User: The target is the ribonuclease P/MRP protein subunit POP5 from Tubulinosematidae, possibly just one domain: MVRIKFRYIGIKYSFDTLTKYNINNKTFLDIITNHIKIEHGEIGVSKLTDFQITDNYPNNNIILFRVGRESKETILKILNQIKVLNGKKCDFSILGVSGAIRNVKNKILKHLKNN

The starting binder is a nanobody: QVQLQESGGGLVQPGGSLRLSCAASGDLSRVYAMGWYRQAPGHQRELVAVKKVYGGTEYTESVKGRFTISRDNARKMVYLQMNSLKPEDTAVYYCNAGALKISGNSLKPASYWGQGTQVTVSS

Here is the predicted structure of the unmutated complex.
Amino acid sequence: MVRIKFRYIGIKYSFDTLTKYNINNKTFLDIITNHIKIEHGEIGVSKLTDFQITDNYPNNNIILFRVGRESKETILKILNQIKVLNGKKCDFSILGVSGAIRNVKNKILKHLKNN
Amino acid sequence: QVQLQESGGGLVQPGGSLRLSCAASGDLSRVYAMGWYRQAPGHQRELVAVKKVYGGTEYTESVKGRFTISRDNARKMVYLQMNSLKPEDTAVYYCNAGALKISGNSLKPASYWGQGTQVTVSS
Repeated sequence: MVRIKFRYIGIKYSFDTLTKYNINNKTFLDIITNHIKIEHGEIGVSKLTDFQITDNYPNNNIILFRVGRESKETILKILNQIKVLNGKKCDFSILGVSGAIRNVKNKILKHLKNN
Repeated sequence: QVQLQESGGGLVQPGGSLRLSCAASGDLSRVYAMGWYRQAPGHQRELVAVKKVYGGTEYTESVKGRFTISRDNARKMVYLQMNSLKPEDTAVYYCNAGALKISGNSLKPASYWGQGTQVTVSS
């Protein structure tokens, strides 16, 4: 069985400061890597499959990425555990999760229209 | 981007001791665990001991109480102290590093191996 199914995840991040922070692709990958290394060790790494950033909307603090289907719950748990970045309080909100990237992009567009 | 070099293997009598060393080089910033595996002729490679960078240590059952893994982060070294050696410990011992590799916009697990060092336990 060689069929790989993806889950696309759209997230919005915020900090508890008035200063706007942009998270670029490399910074996001470093954040995920450091959290996995600190919190999950080898177990978290073995469940991380097919992780790839597909779109980044830095002016709106939104990142769209994909993972293998079996990695979805692990990644969502990791994002929920990240509450401080660079000494500042932060939060990651889920805008959408879908097997089809178009569905998540539509939820992002709806979010942008309402905010 | 991680290179590993083992040393310290050799021929030893049953009941003897050896200390294996693994020198690590390259970018270790994404390494989450380092350890030792072994492979005897005709067998699959098996875990011996692993030490997580931020966590605990695990040993396969047959070596508990006899083998000790340790790390020297300043010297980028991992050691395996092997005491009370038995003929069934005879194998090629490999150093391993588990890491996360960034490739473009992707994040992937990666595993790095040394070339191995032979340990032979016989009379």

Where do they meet?

Advisor: On a mostly helical face of the target. Binder CDR3 covers hydrophobic Leu29, Ile32, Ile36 and Val45 and pairs backbones with Phe51 and Ile53. CDR1 and CDR2 lie near target Asp30, Lys37 and Glu42. Numbering is sequential along each chain, without an antibody scheme. All structures and binding effects here come from computation rather than measurement. Each mutant edits the parent, meaning the best binder so far.

User: Would Y54I+I102N+P109A be predicted to bind better or worse than the parent?

Advisor: Worse, with no reliable placement. In the parent, Tyr54 rests on target Lys37 and Ile38, Ile102 on Leu29, and Pro109 on Val45. Polar Asn and small Ala plausibly weaken the hydrophobic contacts of CDR3.

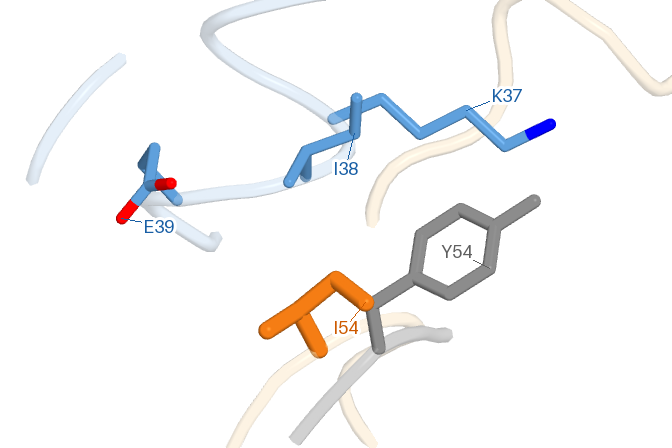
Y54I beside target Lys37, Ile38 and Glu39, with the old side chain gray, the new orange and target residues blue. Dashes in these pictures mark polar contacts in a single prediction; some don't hold up in repeat predictions, and the text doesn't count them.

User: If the parent acquires Y54F+G104A+N105S, which way does predicted binding move?

Advisor: Downward, and its position becomes uncertain. Binder Asn105 hydrogen-bonds to target Asn25 and lies against Ile53, which shorter Ser may not manage. Tyr54 also loses its hydroxyl, and Gly104, grazing target Leu29, gains a methyl, so the cause is unresolved.

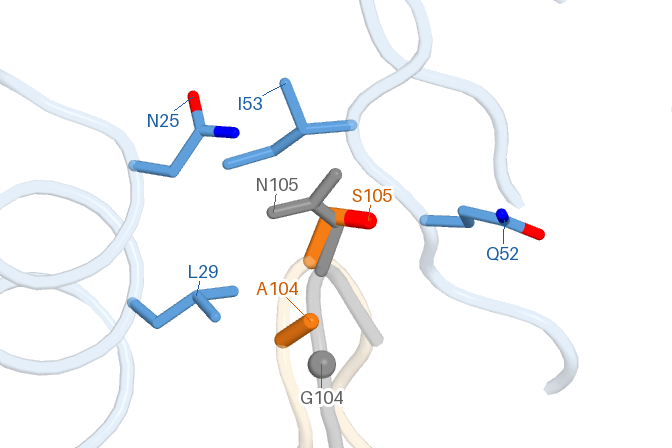
N105S and G104A near target Asn25, Leu29, Gln52 and Ile53.

User: Would R30E+Y54K be expected to lose grip?

Advisor: No, its predicted grip stays about the same, and the parent stays. Glu30 gives up the binder's salt bridge to target Asp30, but also an unfavorable approach to Lys26; these may cancel. Binder Lys54 keeps target Ile38 while losing Lys37, and CDR3 gains contacts with Leu29 and Thr33.

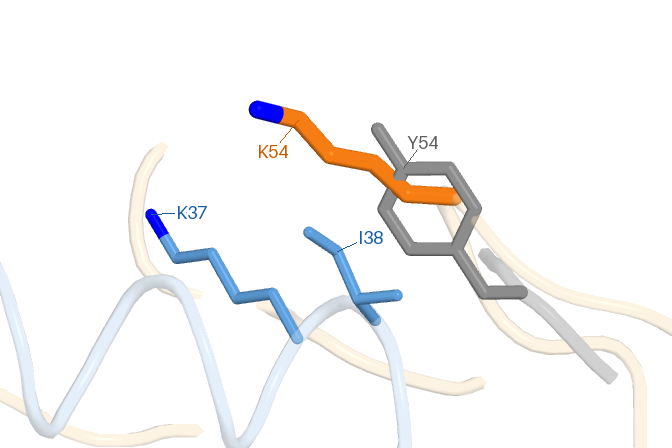
Y54K beside target Lys37 and Ile38.

User: How would you tag L100F+L107F: better, worse or tie?

Advisor: Better, by a large predicted margin, so both edits carry forward. In CDR3, Phe100 covers target Thr33, Ile36 and Val45, as Leu did. Phe107 keeps Ile32 and Phe51 and adds Thr33, Ile36 and Leu48, though the backbone bond to Phe51 goes. The larger rings probably fill this hydrophobic patch more completely, but their shares cannot be separated.

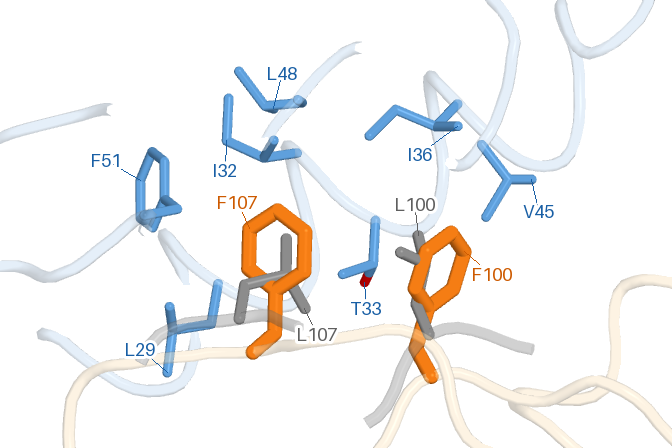
L100F and L107F among target Leu29, Ile32, Thr33, Ile36, Val45, Leu48 and Phe51.

User: Does Y32W+I102P bind better or worse in the model?

Advisor: Far worse, with no dependable binding position. In this parent, CDR1's Tyr32 lies against target Lys37 and Val45, and Ile102 against Leu29. Trp adds bulk, while Pro constrains the CDR3 backbone; either could upset the fit.

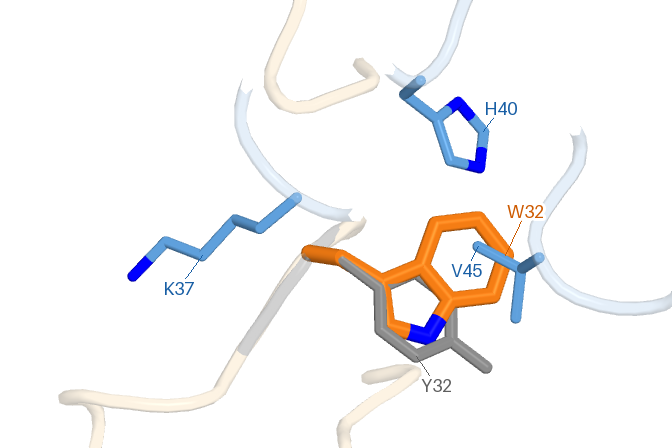
Y32W laid onto the parent's pose, near target Lys37, His40 and Val45.

User: Suppose the parent takes Y32W+S106E. Where does predicted binding go?

Advisor: Sharply downward. Yet binder Trp32 keeps target Lys37 and Val45 and adds His40, while Glu106 touches Gln52 just as Ser did. The contacts don't explain the drop.

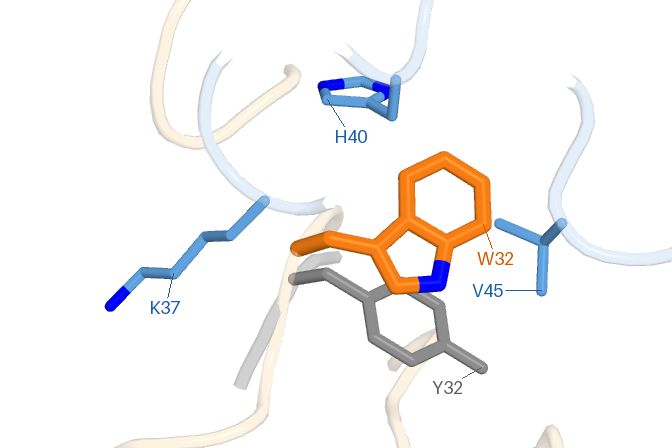
Y32W beside target Lys37, His40 and Val45.

User: Would Y32W+F100I loosen the modelled grip?

Advisor: Yes, it would loosen. Binder Trp32 holds target Lys37 but loses Val45. Ile100 still meets Thr33, Ile36 and Val45, though a smaller, branched side chain may cover them less fully than a ring.

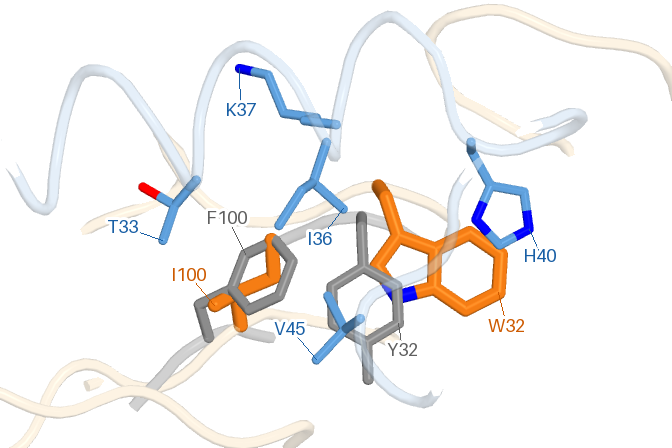
F100I and Y32W near target Thr33, Ile36, Lys37, His40 and Val45.

User: Better, worse or tie for Y32W+K52R+V53T?

Advisor: Predicted worse. In CDR2, Arg52 loses the contact Lys made with target His40, and position 53 makes no lasting contact as Val or Thr. Trp32 keeps Lys37 and Val45. Every Trp32 mutant so far falls behind, suggesting an awkward fit, although that edit never appears alone.

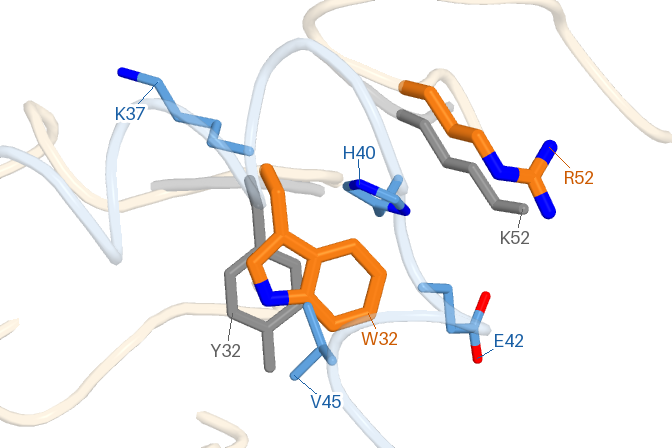
Y32W and K52R near target Lys37, His40, Glu42 and Val45.

User: Is Y32D+G104L expected to bind better or worse?

Advisor: Much worse, and the model cannot place it confidently. Binder Asp32 might seem a match for target Lys37, but it removes the ring lying on that residue and Val45. Leu104 also puts bulk where flexible Gly skims target Leu29.

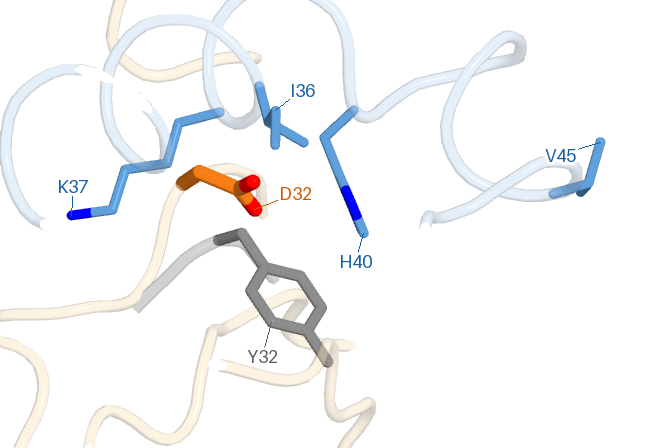
Y32D near target Ile36, Lys37, His40 and Val45.

User: With Y32D+F100M, which direction does the prediction take?

Advisor: Steeply downward, again without a trustworthy pose. Both binder rings touching target Val45 disappear. Met is hydrophobic but floppy and Asp is short and charged, so probably neither reproduces a flat packing surface.

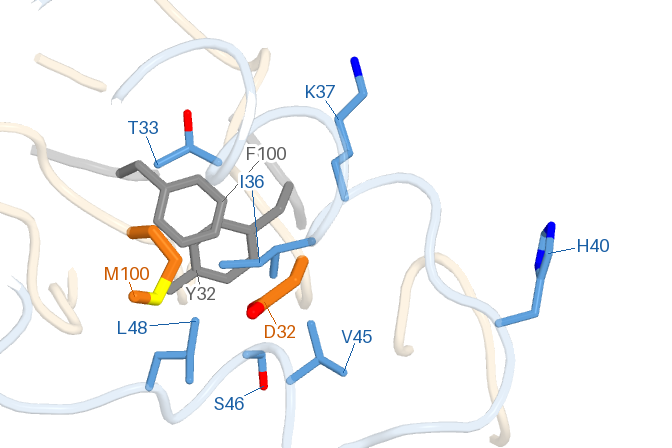
F100M and Y32D near target Thr33, Ile36, Lys37, His40, Val45, Ser46 and Leu48.

User: Would S106R+F107N be predicted to lose its hold?

Advisor: Yes, severely, and no clear pose emerges. Small, polar Asn replaces the binder ring nestled among target Ile32, Ile36, Leu48 and Phe51. That is the likelier cause, though long, charged Arg replacing Ser beside target Gln52 may contribute.

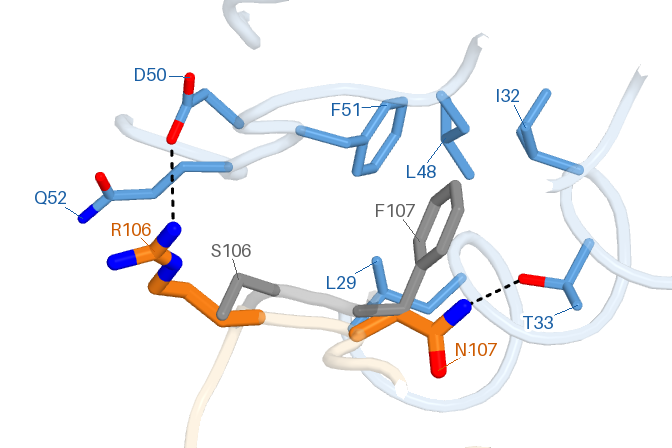
F107N and S106R near target Leu29, Ile32, Thr33, Leu48, Asp50, Phe51 and Gln52.

User: Which tag fits Y32F+K52W+Y54A?

Advisor: Better, in the prediction, and all three edits join the parent. Binder Phe32 keeps target Lys37 and Val45 without a hydroxyl. Trp52 trades His40 for Gly41, Glu42 and Val45. Ala54 gives up Tyr's packing on Lys37 and Ile38 but forms a backbone hydrogen bond with Lys37, which binder Val53 now touches too. CDR2 seems to settle closer, despite binder Glu58 nearing the like-charged Glu42. No single edit can be credited.

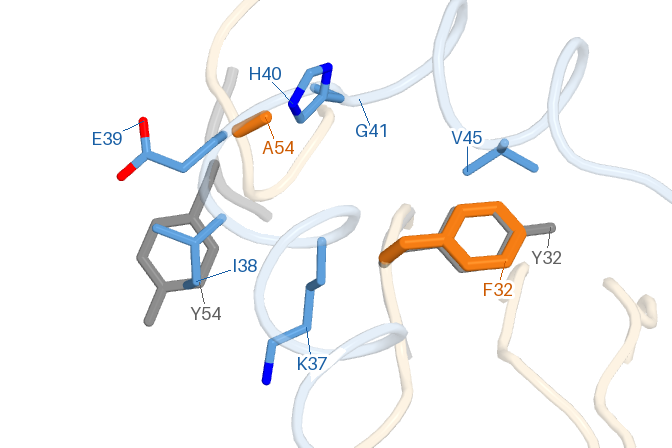
Y54A and Y32F near target Lys37, Ile38, Glu39, His40, Gly41 and Val45.

User: Does W52K+F100W come out better or worse than this parent?

Advisor: It is predicted to be far worse. Binder Lys52 finds no stable contact, and Trp100 keeps target Thr33 and Ile36 but loses Val45. The backbone bonds from binder Ser29 and Ala54 to target Lys37 vanish too. Oversized Trp100 may shift the binder, or CDR2 may miss its ring.

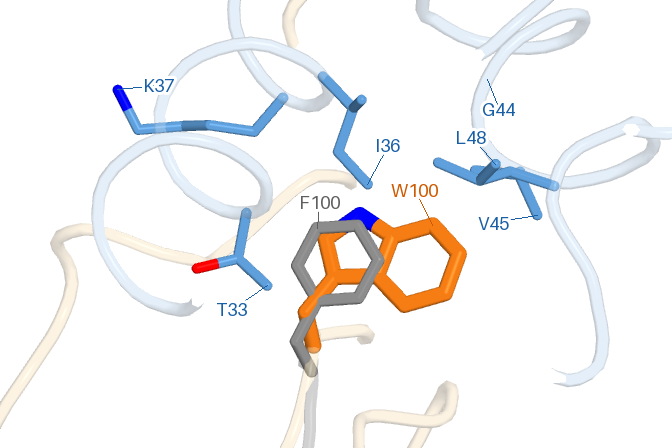
F100W near target Thr33, Ile36, Lys37, Gly44, Val45 and Leu48.

User: If the parent gains F32Y+I102L+F107Y, how does predicted binding move?

Advisor: Far downward, with no convincing placement. Tyr107 brings a hydroxyl to the target's hydrophobic patch around Ile32 and Phe51, where burying it could be costly. Leu102 also changes the shape facing target Leu29, and binder position 32 regains its hydroxyl, so that explanation is tentative.

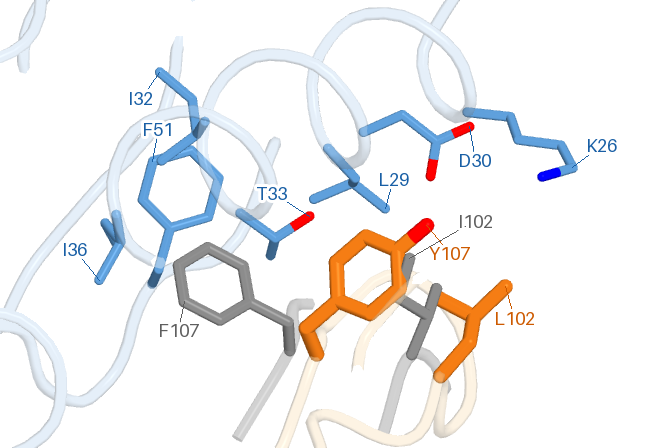
F107Y and I102L laid onto the parent's pose, near target Lys26, Leu29, Asp30, Ile32, Thr33, Ile36 and Phe51.

User: Would F32Y+W52Y lose grip in the model?

Advisor: Yes, a great deal. Binder Tyr32 retains target Lys37 and Val45, but Tyr52 loses Trp's hold on Gly41, Glu42 and Val45, and Ala54 loses its backbone bond to Lys37. Being aromatic apparently isn't enough at position 52, though the hydroxyl at 32 may also matter.

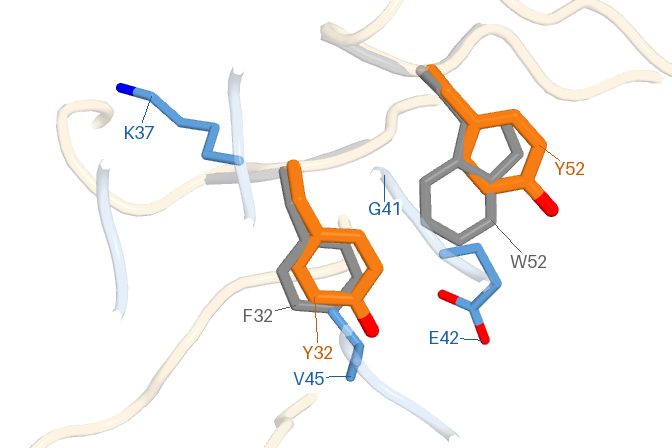
F32Y and W52Y near target Lys37, Gly41, Glu42 and Val45.

User: What tag does N105V+S106G get?

Advisor: A predicted tie, leaving the parent unchanged. Binder Val105 loses Asn's hydrogen bond to target Asn25, but touches Gln52 and Ile53 and keeps the backbone pairing with Ile53. Gly106 merely brushes the target. That pairing may matter more than either original side chain.

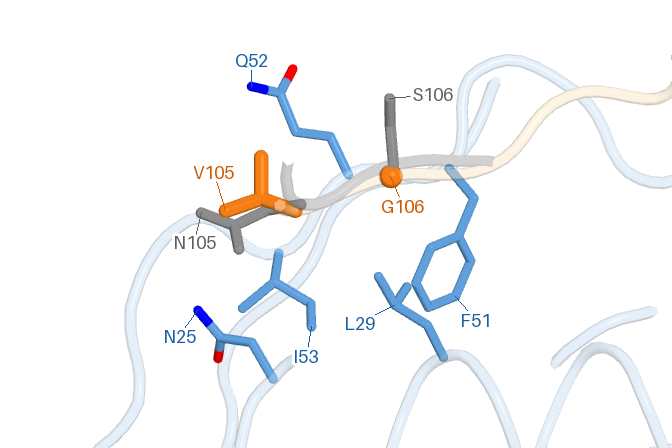
N105V and S106G near target Asn25, Leu29, Phe51, Gln52 and Ile53.

User: Should S29E+F100Y bind better or worse, by prediction?

Advisor: Worse. Binder Glu29 keeps the backbone bond to target Lys37, and Tyr100 still covers Thr33, Ile36 and Val45. These unchanged contacts offer no explanation; a hydroxyl on a largely nonpolar surface is one possible cost.

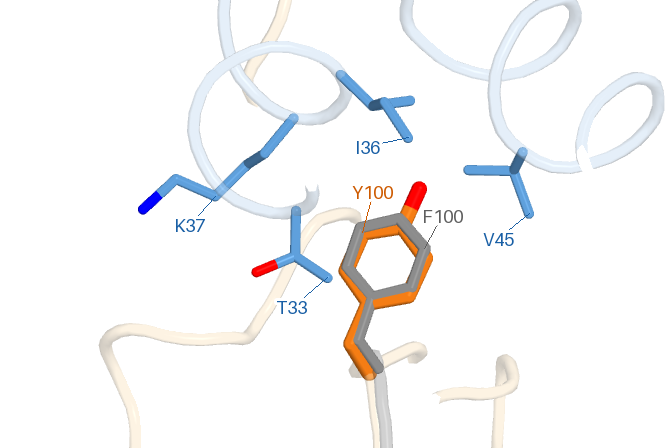
F100Y beside target Thr33, Ile36, Lys37 and Val45.

User: Where would F32E+F100L+N105R take predicted binding?

Advisor: A long way down, leaving the pose uncertain. The binder again loses both of the Phe rings on target Val45, one of them to a charged side chain. Long Arg105 might also disturb the pairing with target Ile53.

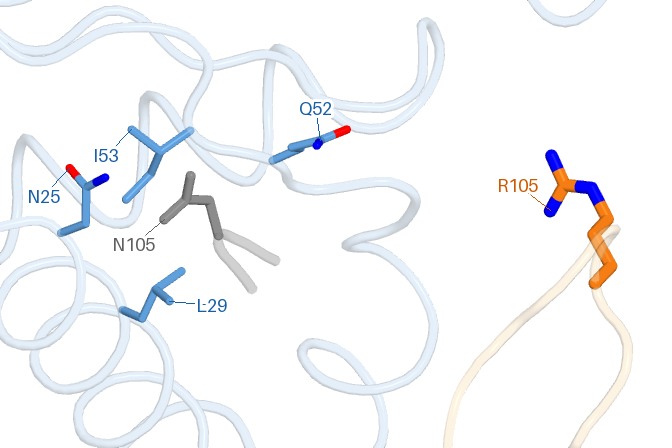
N105R laid onto the parent's pose, near target Asn25, Leu29, Gln52 and Ile53.

User: Would W52D+V53T+G104S weaken the expected grip?

Advisor: No, it stays about level, and the parent is kept. Binder Asp52 loses target Val45 but touches Gly41 and hydrogen-bonds to the Glu42 backbone. Thr53 adds a bond to the Lys37 backbone, while Ser104 only grazes Asn25 and Leu29. These polar bonds may offset the lost ring.

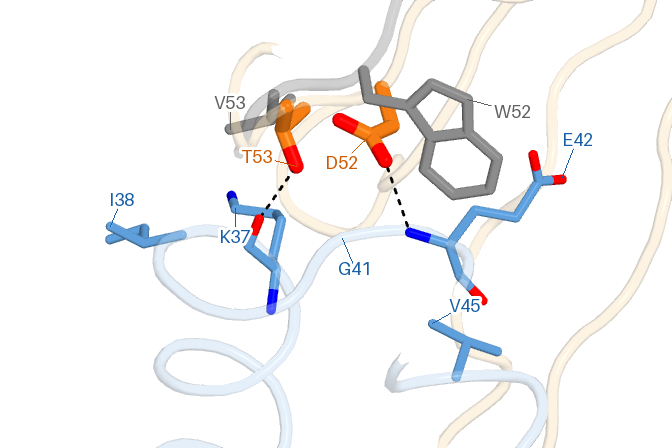
W52D and V53T near target Lys37, Ile38, Gly41, Glu42 and Val45.

User: Which design is best overall?

Advisor: The one carrying Y32F+K52W+Y54A+L100F+L107F, predicted to bind far better than the start, with a confidently modelled interface: QVQLQESGGGLVQPGGSLRLSCAASGDLSRVFAMGWYRQAPGHQRELVAVKWVAGGTEYTESVKGRFTISRDNARKMVYLQMNSLKPEDTAVYYCNAGAFKISGNSFKPASYWGQGTQVTVSS

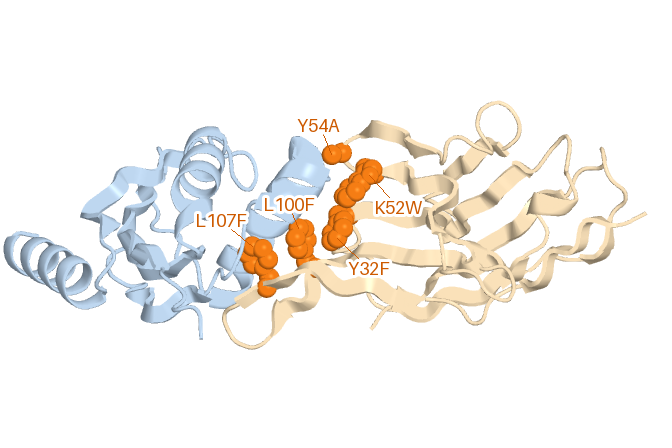
The whole final complex, with the target pale blue, the binder pale orange and side chains that differ from the start as orange spheres.

User: What does this target want from a binder?

Advisor: The predictions favor Phe at binder positions 100 and 107, covering the target patch formed by Ile32, Thr33, Ile36, Val45, Leu48 and Phe51, with binder Ile102 on Leu29. They favor a medium-sized ring at position 32, against target Lys37 and Val45.

In CDR2, they favor a residue at 52 that reaches target Gly41 and Glu42, either Trp by packing or Asp, alongside Thr53, by hydrogen bonding. Small Ala54 accompanies a backbone bond to target Lys37. Binder position 105 can be Asn or Val with its backbone pairing to target Ile53 intact.

The predictions disfavor Trp or acidic residues at 32, Lys or Tyr replacing Trp52, and smaller, larger or more polar replacements for the CDR3 phenylalanines. Because every mutant combines edits, each of these preferences remains an inference.